Substitutions in a minibinder against a Sulfobacillus NfeD-like protein

The target is the NfeD-like C-terminal domain-containing protein from Sulfobacillus.

Target sequence: MSYRPSIDRLTGQSGTVIDTVPGERRGTGVVRVSGELWTAETDWPEALLPQTPVLVVGRSGLRLSVLPERGGSNEAN

Starting minibinder sequence: SSWTKETIRKKYPDDELPDMAKAIKVEIKRRGASPREYLQVIRNRVRKYLGPDGDDEEIRVLVEILKELLAALEA

Backbone model:
């Protein structure tokens, strides 16, 4: 296992929102992916609320880009 | 290798370490970690980020920077 490559391997993995991720990249929230917390942003039109399942679709440095899995936030907090 | 705060900040883009600090702050809050546990949480996260071959000096300098960034997030 190489250092740094662990964050590169996060793309394609599923995770869960921990702190709200503002929509339209208006700011950042936090997600849990692979047992760790990461700062995250999203292009999704709506904010991603805690407990929302997400897919990691990219990264910029240590900030993950995520999208909601299964079509959006459809579960209550 | 010889790491300083300046060389570490050059290695990481401007927003990379602040992003890590934000994630650590949320982890500290969710764990209910006491102030004396902050150093442990930070160090563990840096070690996971750098992996098993992480340089002890790089770890130490990163921890110092992250402590500063966490303090700034309180402001």
């Amino acid at each position: 296992m190489s250092y740094r490559p662990s964050i590169d391997r996060l793309t394609g993995q599923s995770g869960t929102v921990i702190d709200t991720v503002p929509g339209e990249r208006r700011g950042t929230g936090v997600v849990r992916v692979s047992g760790e917390l990461w700062t995250a942003e999203t292009d999704w039109p709506e904010a991603l609320l805690p407990q929302t399942p997400v897919l990691v679709v990219g990264r910029s440095g240590l900030r993950l880009s995520v999208l909601p899995e299964r079509g959006g936030s459809n579960e209550a907090n | 290798s010889s790491w300083t705060k300046e060389t570490i900040r050059k290695k990481y883009p401007d927003d990379e370490l602040p992003d890590m600090a934000k994630a650590i702050k949320v982890e500290i809050k969710r764990r209910g970690a006491s102030p004396r546990e902050y150093l442990q949480v930070i160090r563990n996260r840096v070690r996971k980020y750098l992996g098993p071959d992480g340089d002890d000096e790089e770890i130490r300098v990163l921890v110092e920077i992250l402590k500063e960034l966490l303090a700034a997030l309180e402001a």

All structures and binding effects described here are computed predictions rather than measurements.

Q: How do the substitutions E16D/V26A, both in helix 2, affect the starting binder?

A: Predicted binding is stronger. The starting design has no reliable placement on the target, whereas the mutant's Asp16 rests against target Leu62 and hydrogen-bonds to its backbone, and its Ala26 meets target Val30. Both side chains are smaller, which may let the helix settle closer, though their effects cannot be separated. This mutant becomes the parent sequence, the best design so far and the basis for comparison.

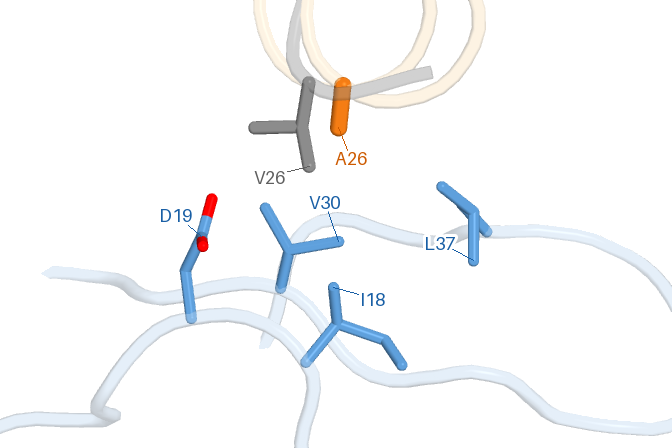
V26A with target Ile18, Asp19, Val30 and Leu37, showing the old side chain in gray, the new in orange and the target in blue. Only one of the repeated predictions is pictured each time, with dashes for its possible hydrogen bonds; the text follows the consensus of the predictions, so the two can differ.

Q: What does K22E/L50K, in helices 2 and 3, do?

A: Predicted affinity decreases sharply. Binder Lys22 hydrogen-bonds to target Thr28 and lies against target Gly29 and Val30, while binder Leu50 only grazes target Ser2 and Tyr3. The mutant cannot be placed reliably, perhaps because the shorter, oppositely charged glutamate cannot donate lysine's hydrogen bonds.

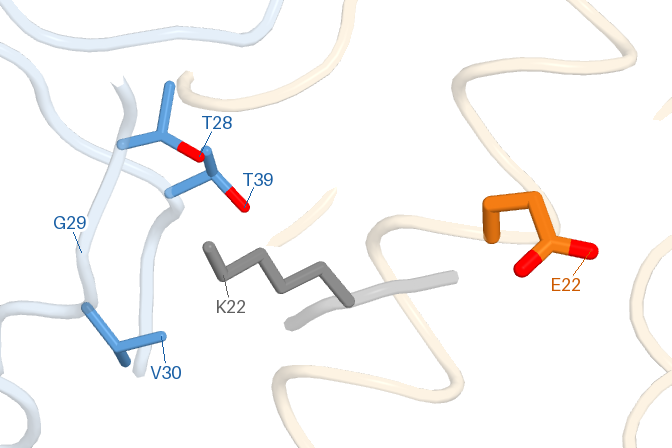
K22E overlaid on the parent's pose, with target Thr28, Gly29, Val30 and Thr39.

Q: How does E27K/K48F, in the same two helices, fare?

A: It is predicted to be very damaging, leaving no clear binding mode. Binder Glu27 only brushes target Leu37, but binder Lys48 forms a salt bridge with target Glu36 that phenylalanine cannot make. That loss, the charge reversal at position 27, or both could be responsible.

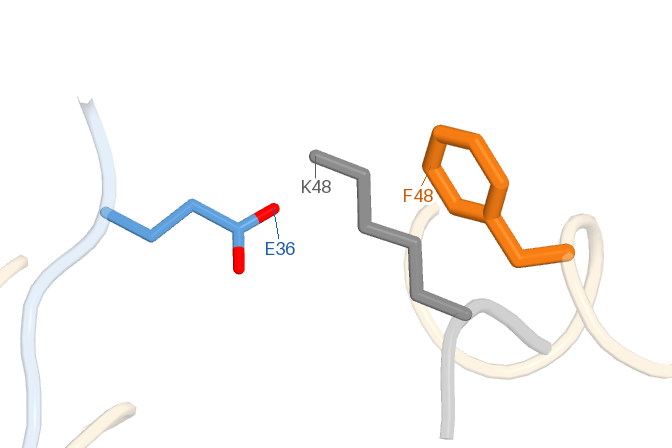
K48F overlaid on the parent's pose, beside target Glu36.

Q: What if the pairing is D16N/K48F?

A: Predicted binding is weaker, and the mutant's placement is uncertain. Asparagine keeps the size of binder Asp16 but removes its charge beside target Leu62, and the salt bridge to target Glu36 is again impossible. Phe48 has appeared only with a second substitution, so its own effect is unresolved.

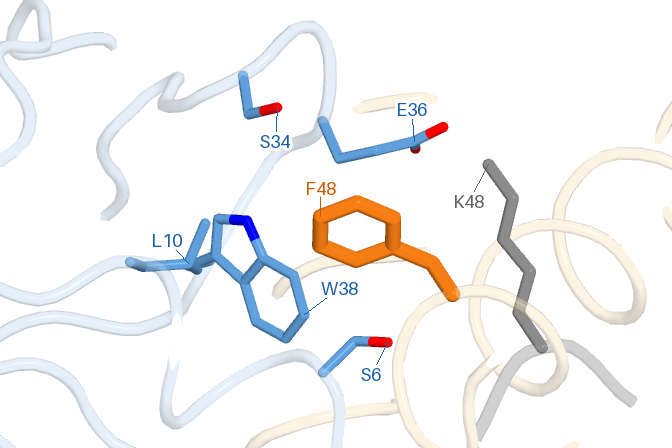
K48F with target Ser6, Leu10, Ser34, Glu36 and Trp38.

Q: What is the effect of D15R/D16A, early in helix 2?

A: The pair is predicted to impair binding severely, and no convincing complex emerges. Binder Asp15 lightly touches target Arg63, so an arginine here may be repelled. Alanine also lacks the carboxylate that binder Asp16 offers to the backbone of target Leu62.

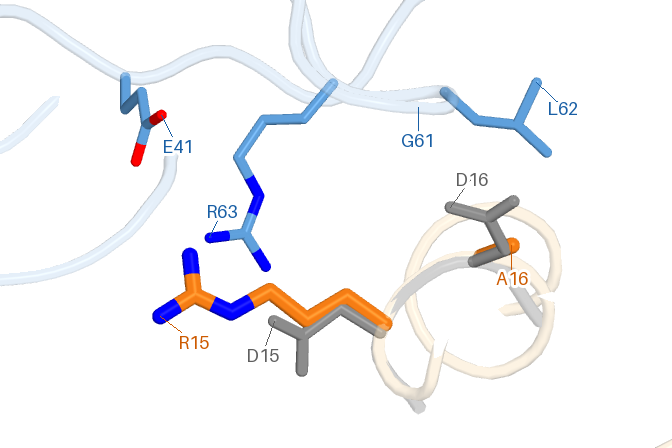
D15R/D16A overlaid on the parent's pose, with target Glu41, Gly61, Leu62 and Arg63.

Q: How does K22E/E27Y, within helix 2, compare with the parent sequence?

A: Predicted binding is much weaker, with no settled orientation. Tyrosine adds bulk where binder Glu27 skims target Leu37, and glutamate again replaces the lysine bonded to target Thr28. Two poor results with different partners cast suspicion on binder Glu22 without isolating it.

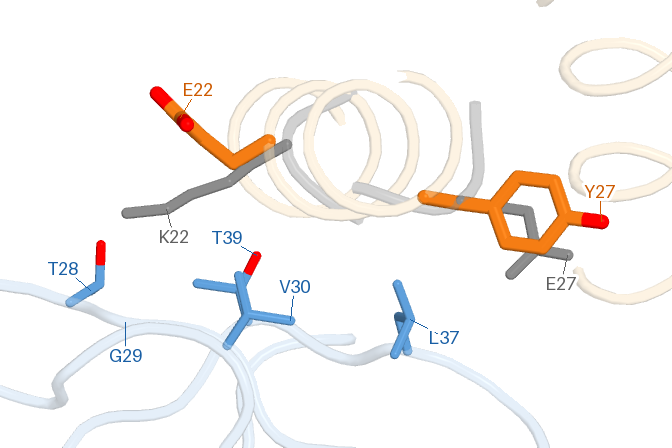
K22E/E27Y with target Thr28, Gly29, Val30, Leu37 and Thr39.

Q: What follows from D16N/I59V, in helices 2 and 4?

A: Predicted affinity decreases greatly, and the interface is no longer well defined. Binder Ile59 has no consistent target contact, so trimming it might act through the binder's fold. Every mutant so far that removes binder Asp16 fares worse, suggesting that its carboxylate suits the backbone of target Leu62 better than a neutral group.

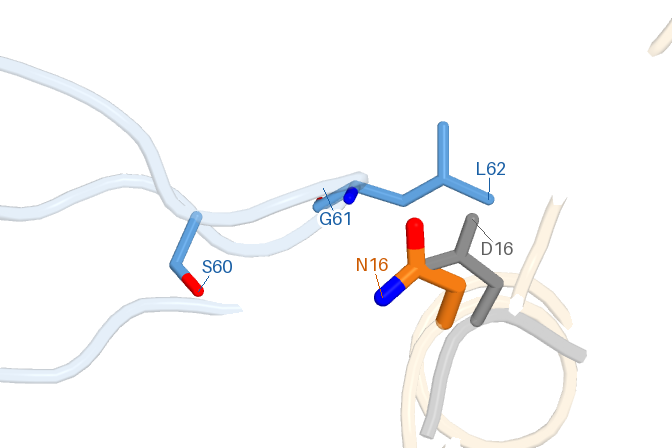
D16N with target Ser60, Gly61 and Leu62.

Q: What does A23P/R30E, along helix 2, do?

A: It is predicted to improve binding. Binder Arg30 sits near the like charge of target Arg32, and glutamate turns that likely repulsion into a salt bridge. Binder Ala23 touches only target Trp38, whereas the proline ring also reaches target Leu37 and Thr39. These gains apparently outweigh the loss of hydrogen bonds from binder Asp16 to target Leu62 and from binder Lys22 to target Thr28, against which the lysine now simply rests. Both substitutions enter the parent sequence.

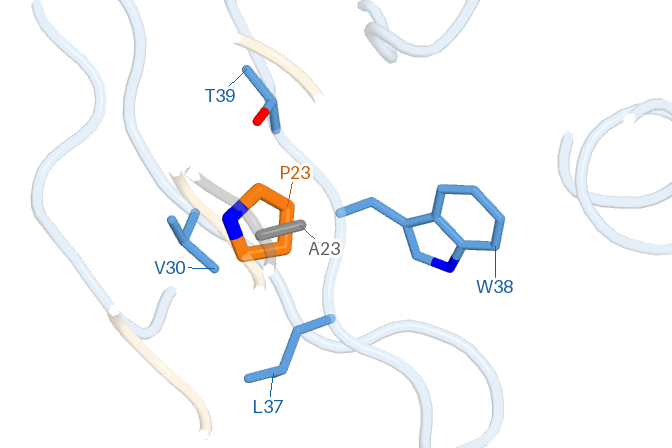
A23P with target Val30, Leu37, Trp38 and Thr39.

Q: How does D15R/A26V, also in helix 2, fare?

A: This mutant is predicted to be highly damaging and finds no dependable position. Arginine again brings positive charge toward target Arg63. Valine restores the starting residue where binder Ala26 fits against target Val30, and its branched side chain may crowd that spot.

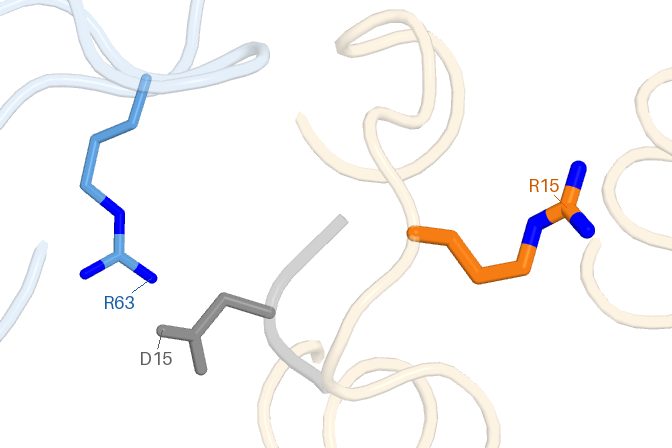
D15R overlaid on the parent's pose, beside target Arg63.

Q: What happens with D19E/Y49I, in helices 2 and 3?

A: Predicted binding is far weaker, and the bound arrangement is uncertain. Binder Asp19 forms a salt bridge with target Arg63 while its backbone hydrogen-bonds to target Thr39. Glutamate keeps the charge, but its extra carbon may upset this geometry. Isoleucine meanwhile removes an aromatic ring at a position lightly touching target Tyr3, Trp38 and Leu62.

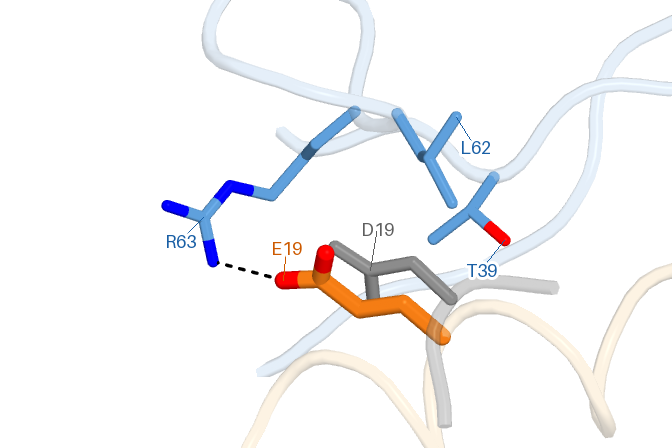
D19E with target Thr39, Leu62 and Arg63.

Q: What about Y12R/K48R, in a loop and helix 3?

A: Predicted affinity decreases steeply, with no trustworthy model of the complex. Binder Tyr12 makes no lasting target contact in the parent sequence, and arginine could in principle keep the salt bridge from binder Lys48 to target Glu36. The contacts do not explain this result.

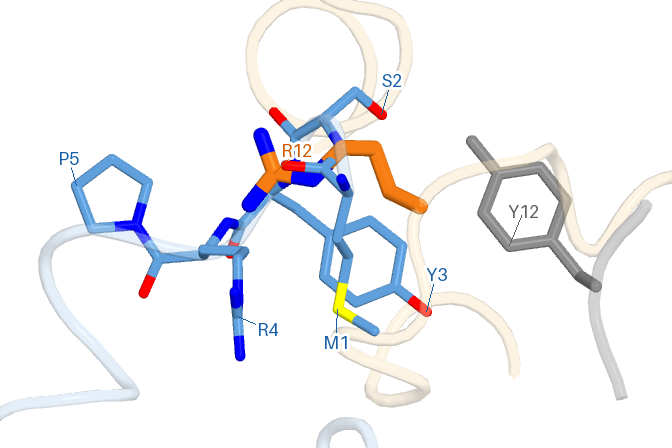
Y12R overlaid on the parent's pose, with target Met1, Ser2, Tyr3, Arg4 and Pro5.

Q: What do the adjacent helix 2 substitutions K22Q/P23Q do?

A: They are predicted to be tolerated, with little net change. Binder Gln22 keeps lysine's contacts with target Thr28, Gly29 and Val30 and adds hydrogen bonds to that threonine. Binder Gln23 gives up proline's contact with target Leu37 but hydrogen-bonds to target Thr39 and the backbone of target Leu62. Elsewhere, binder Lys29 gains a salt bridge with target Asp19, and binder Arg45 loses its hydrogen bond to target Leu37. The new polar bonds may only repay the cost of shedding water. The parent sequence stays unchanged.

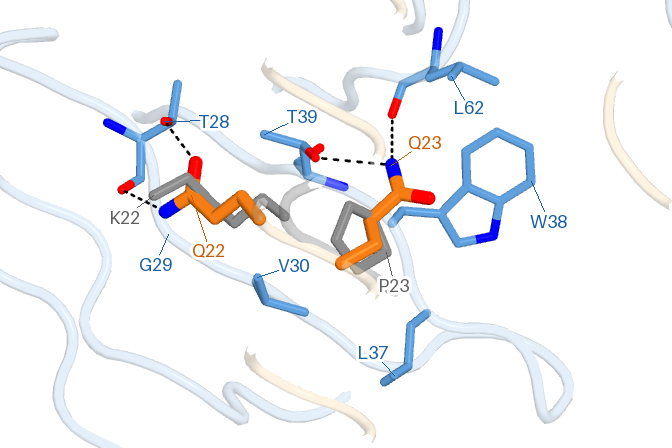
K22Q/P23Q with target Thr28, Gly29, Val30, Leu37, Trp38, Thr39 and Leu62.

Q: How does K22L/K48F, in helices 2 and 3, compare?

A: Predicted binding is much stronger. Binder Leu22 covers target Thr28, Gly29 and Val30 as lysine does, but brings no charge to this uncharged patch. Binder Phe48 gives up the salt bridge with target Glu36, lies against target Arg4, Glu36 and Trp38, and hydrogen-bonds through its backbone to that arginine. Binder Tyr12 now reaches target Met1, and binder Asp16 and Met20 reach target Tyr3.

Broader nonpolar contact plausibly explains the gain, though neither substitution can be credited alone. The earlier results with Phe48 may reflect its partners or the older parent sequence. Both substitutions are carried forward.

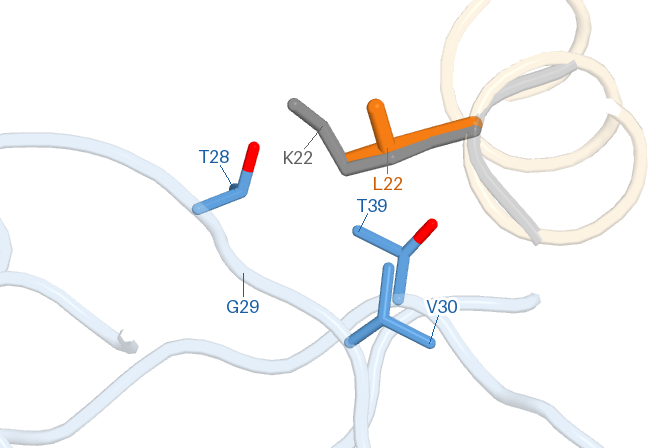
K22L with target Thr28, Gly29, Val30 and Thr39.

Q: What is the effect of K29R/L50A, in those same helices?

A: It is predicted to impair binding greatly, leaving the placement unresolved. Binder Lys29 has no persistent target contact, and arginine preserves its charge. Binder Leu50 now leans on target Tyr3, so lost nonpolar surface with alanine is the likelier, though unproven, cause.

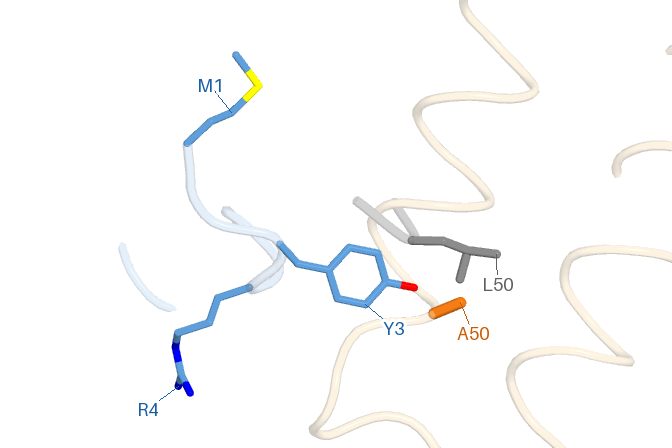
L50A with target Met1, Tyr3 and Arg4.

Q: What does K11T/D19Y, in helices 1 and 2, do?

A: Predicted affinity decreases markedly, and no clear interface remains. Threonine may be too short to keep binder Lys11's contact with target Met1. Tyrosine cannot reproduce the salt bridge from binder Asp19 to target Arg63 and may crowd target Thr39. Together with the Glu19 mutant, this hints that both length and charge matter there.

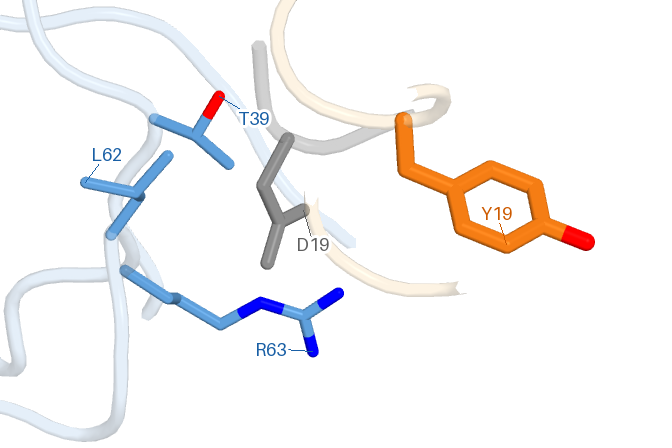
D19Y overlaid on the parent's pose, with target Thr39, Leu62 and Arg63.

Q: How does P23W/F48W, in helices 2 and 3, fare?

A: The pair is predicted to be severely damaging, and the mutant has no well-supported position. Binder Pro23 and Phe48 both already touch target Trp38, so two large indole rings may overfill the space around it.

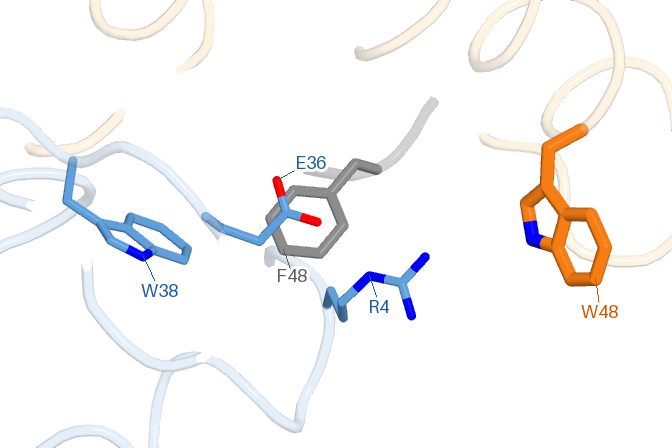
F48W overlaid on the parent's pose, with target Arg4, Glu36 and Trp38.

Q: What happens with P23T/E30Q, along helix 2?

A: Predicted affinity is essentially unchanged. Binder Thr23, compact like proline, keeps the contacts with target Leu37, Trp38 and Thr39. Binder Gln30 exchanges the salt bridge with target Arg32 for a hydrogen bond and touches target Ile18, suggesting that a neutral polar partner can suffice. Among other shifts, binder Leu22 trades target Thr28 and Gly29 for target Thr39. The parent sequence is retained.

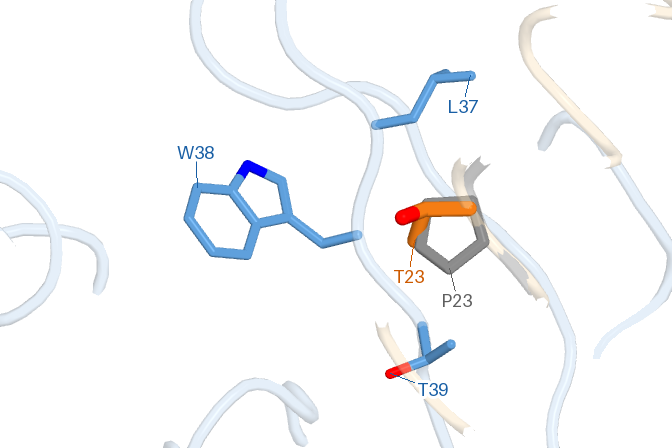
P23T with target Leu37, Trp38 and Thr39.

Q: What does P23L/Y49T, in helices 2 and 3, do?

A: Predicted binding is far weaker, with no reliable fit. Binder Tyr49 now lies against target Tyr3, Trp38 and Leu62 and shares a backbone hydrogen bond with target Arg4. Threonine is probably too small to span that surface, and leucine may fit poorly in the space occupied by binder Pro23.

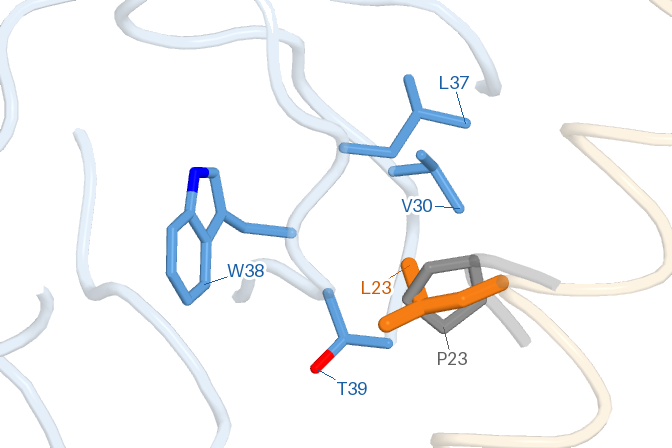
P23L with target Val30, Leu37, Trp38 and Thr39.

The best design overall carries E16D/K22L/A23P/V26A/R30E/K48F. Its predicted binding is much stronger than that of the starting design, and its interface is modelled with confidence.

Final sequence: SSWTKETIRKKYPDDDLPDMALPIKAEIKERGASPREYLQVIRNRVRFYLGPDGDDEEIRVLVEILKELLAALEA

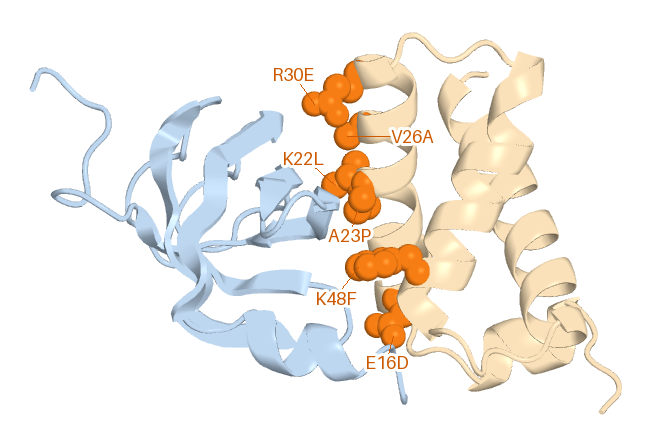
The final complex, with the target in pale blue, the binder in pale orange and side chains that differ from the start as orange spheres.

The predictions favor a binder that presents helices 2 and 3 to the target's strands and N-terminal segment, although paired substitutions make each positional preference an inference. On binder helix 2, they favor aspartate at 16 beside target Tyr3 and at 19 against target Thr39 and Arg63. Leucine at 22 and a small alanine at 26 suit the patch around target Val30. Proline at 23 fits target Leu37, Trp38 and Thr39, with threonine or glutamine tolerated in the pairs tried, and glutamate or glutamine at 30 complements target Arg32.

On binder helix 3, the predictions favor Arg45 opposite target Glu36, aromatic Phe48 and Tyr49 around target Trp38, and nonpolar Leu50 on target Tyr3. Binder Met20 and residues 11 to 13 add contact with the target's N-terminal segment. The binder features they appear to disfavor are positive charge at 15 or 30, negative charge at 22, loss of aspartate at 16 or 19, bulky nonpolar residues at 23, added size at 26, and smaller side chains at 49 or 50.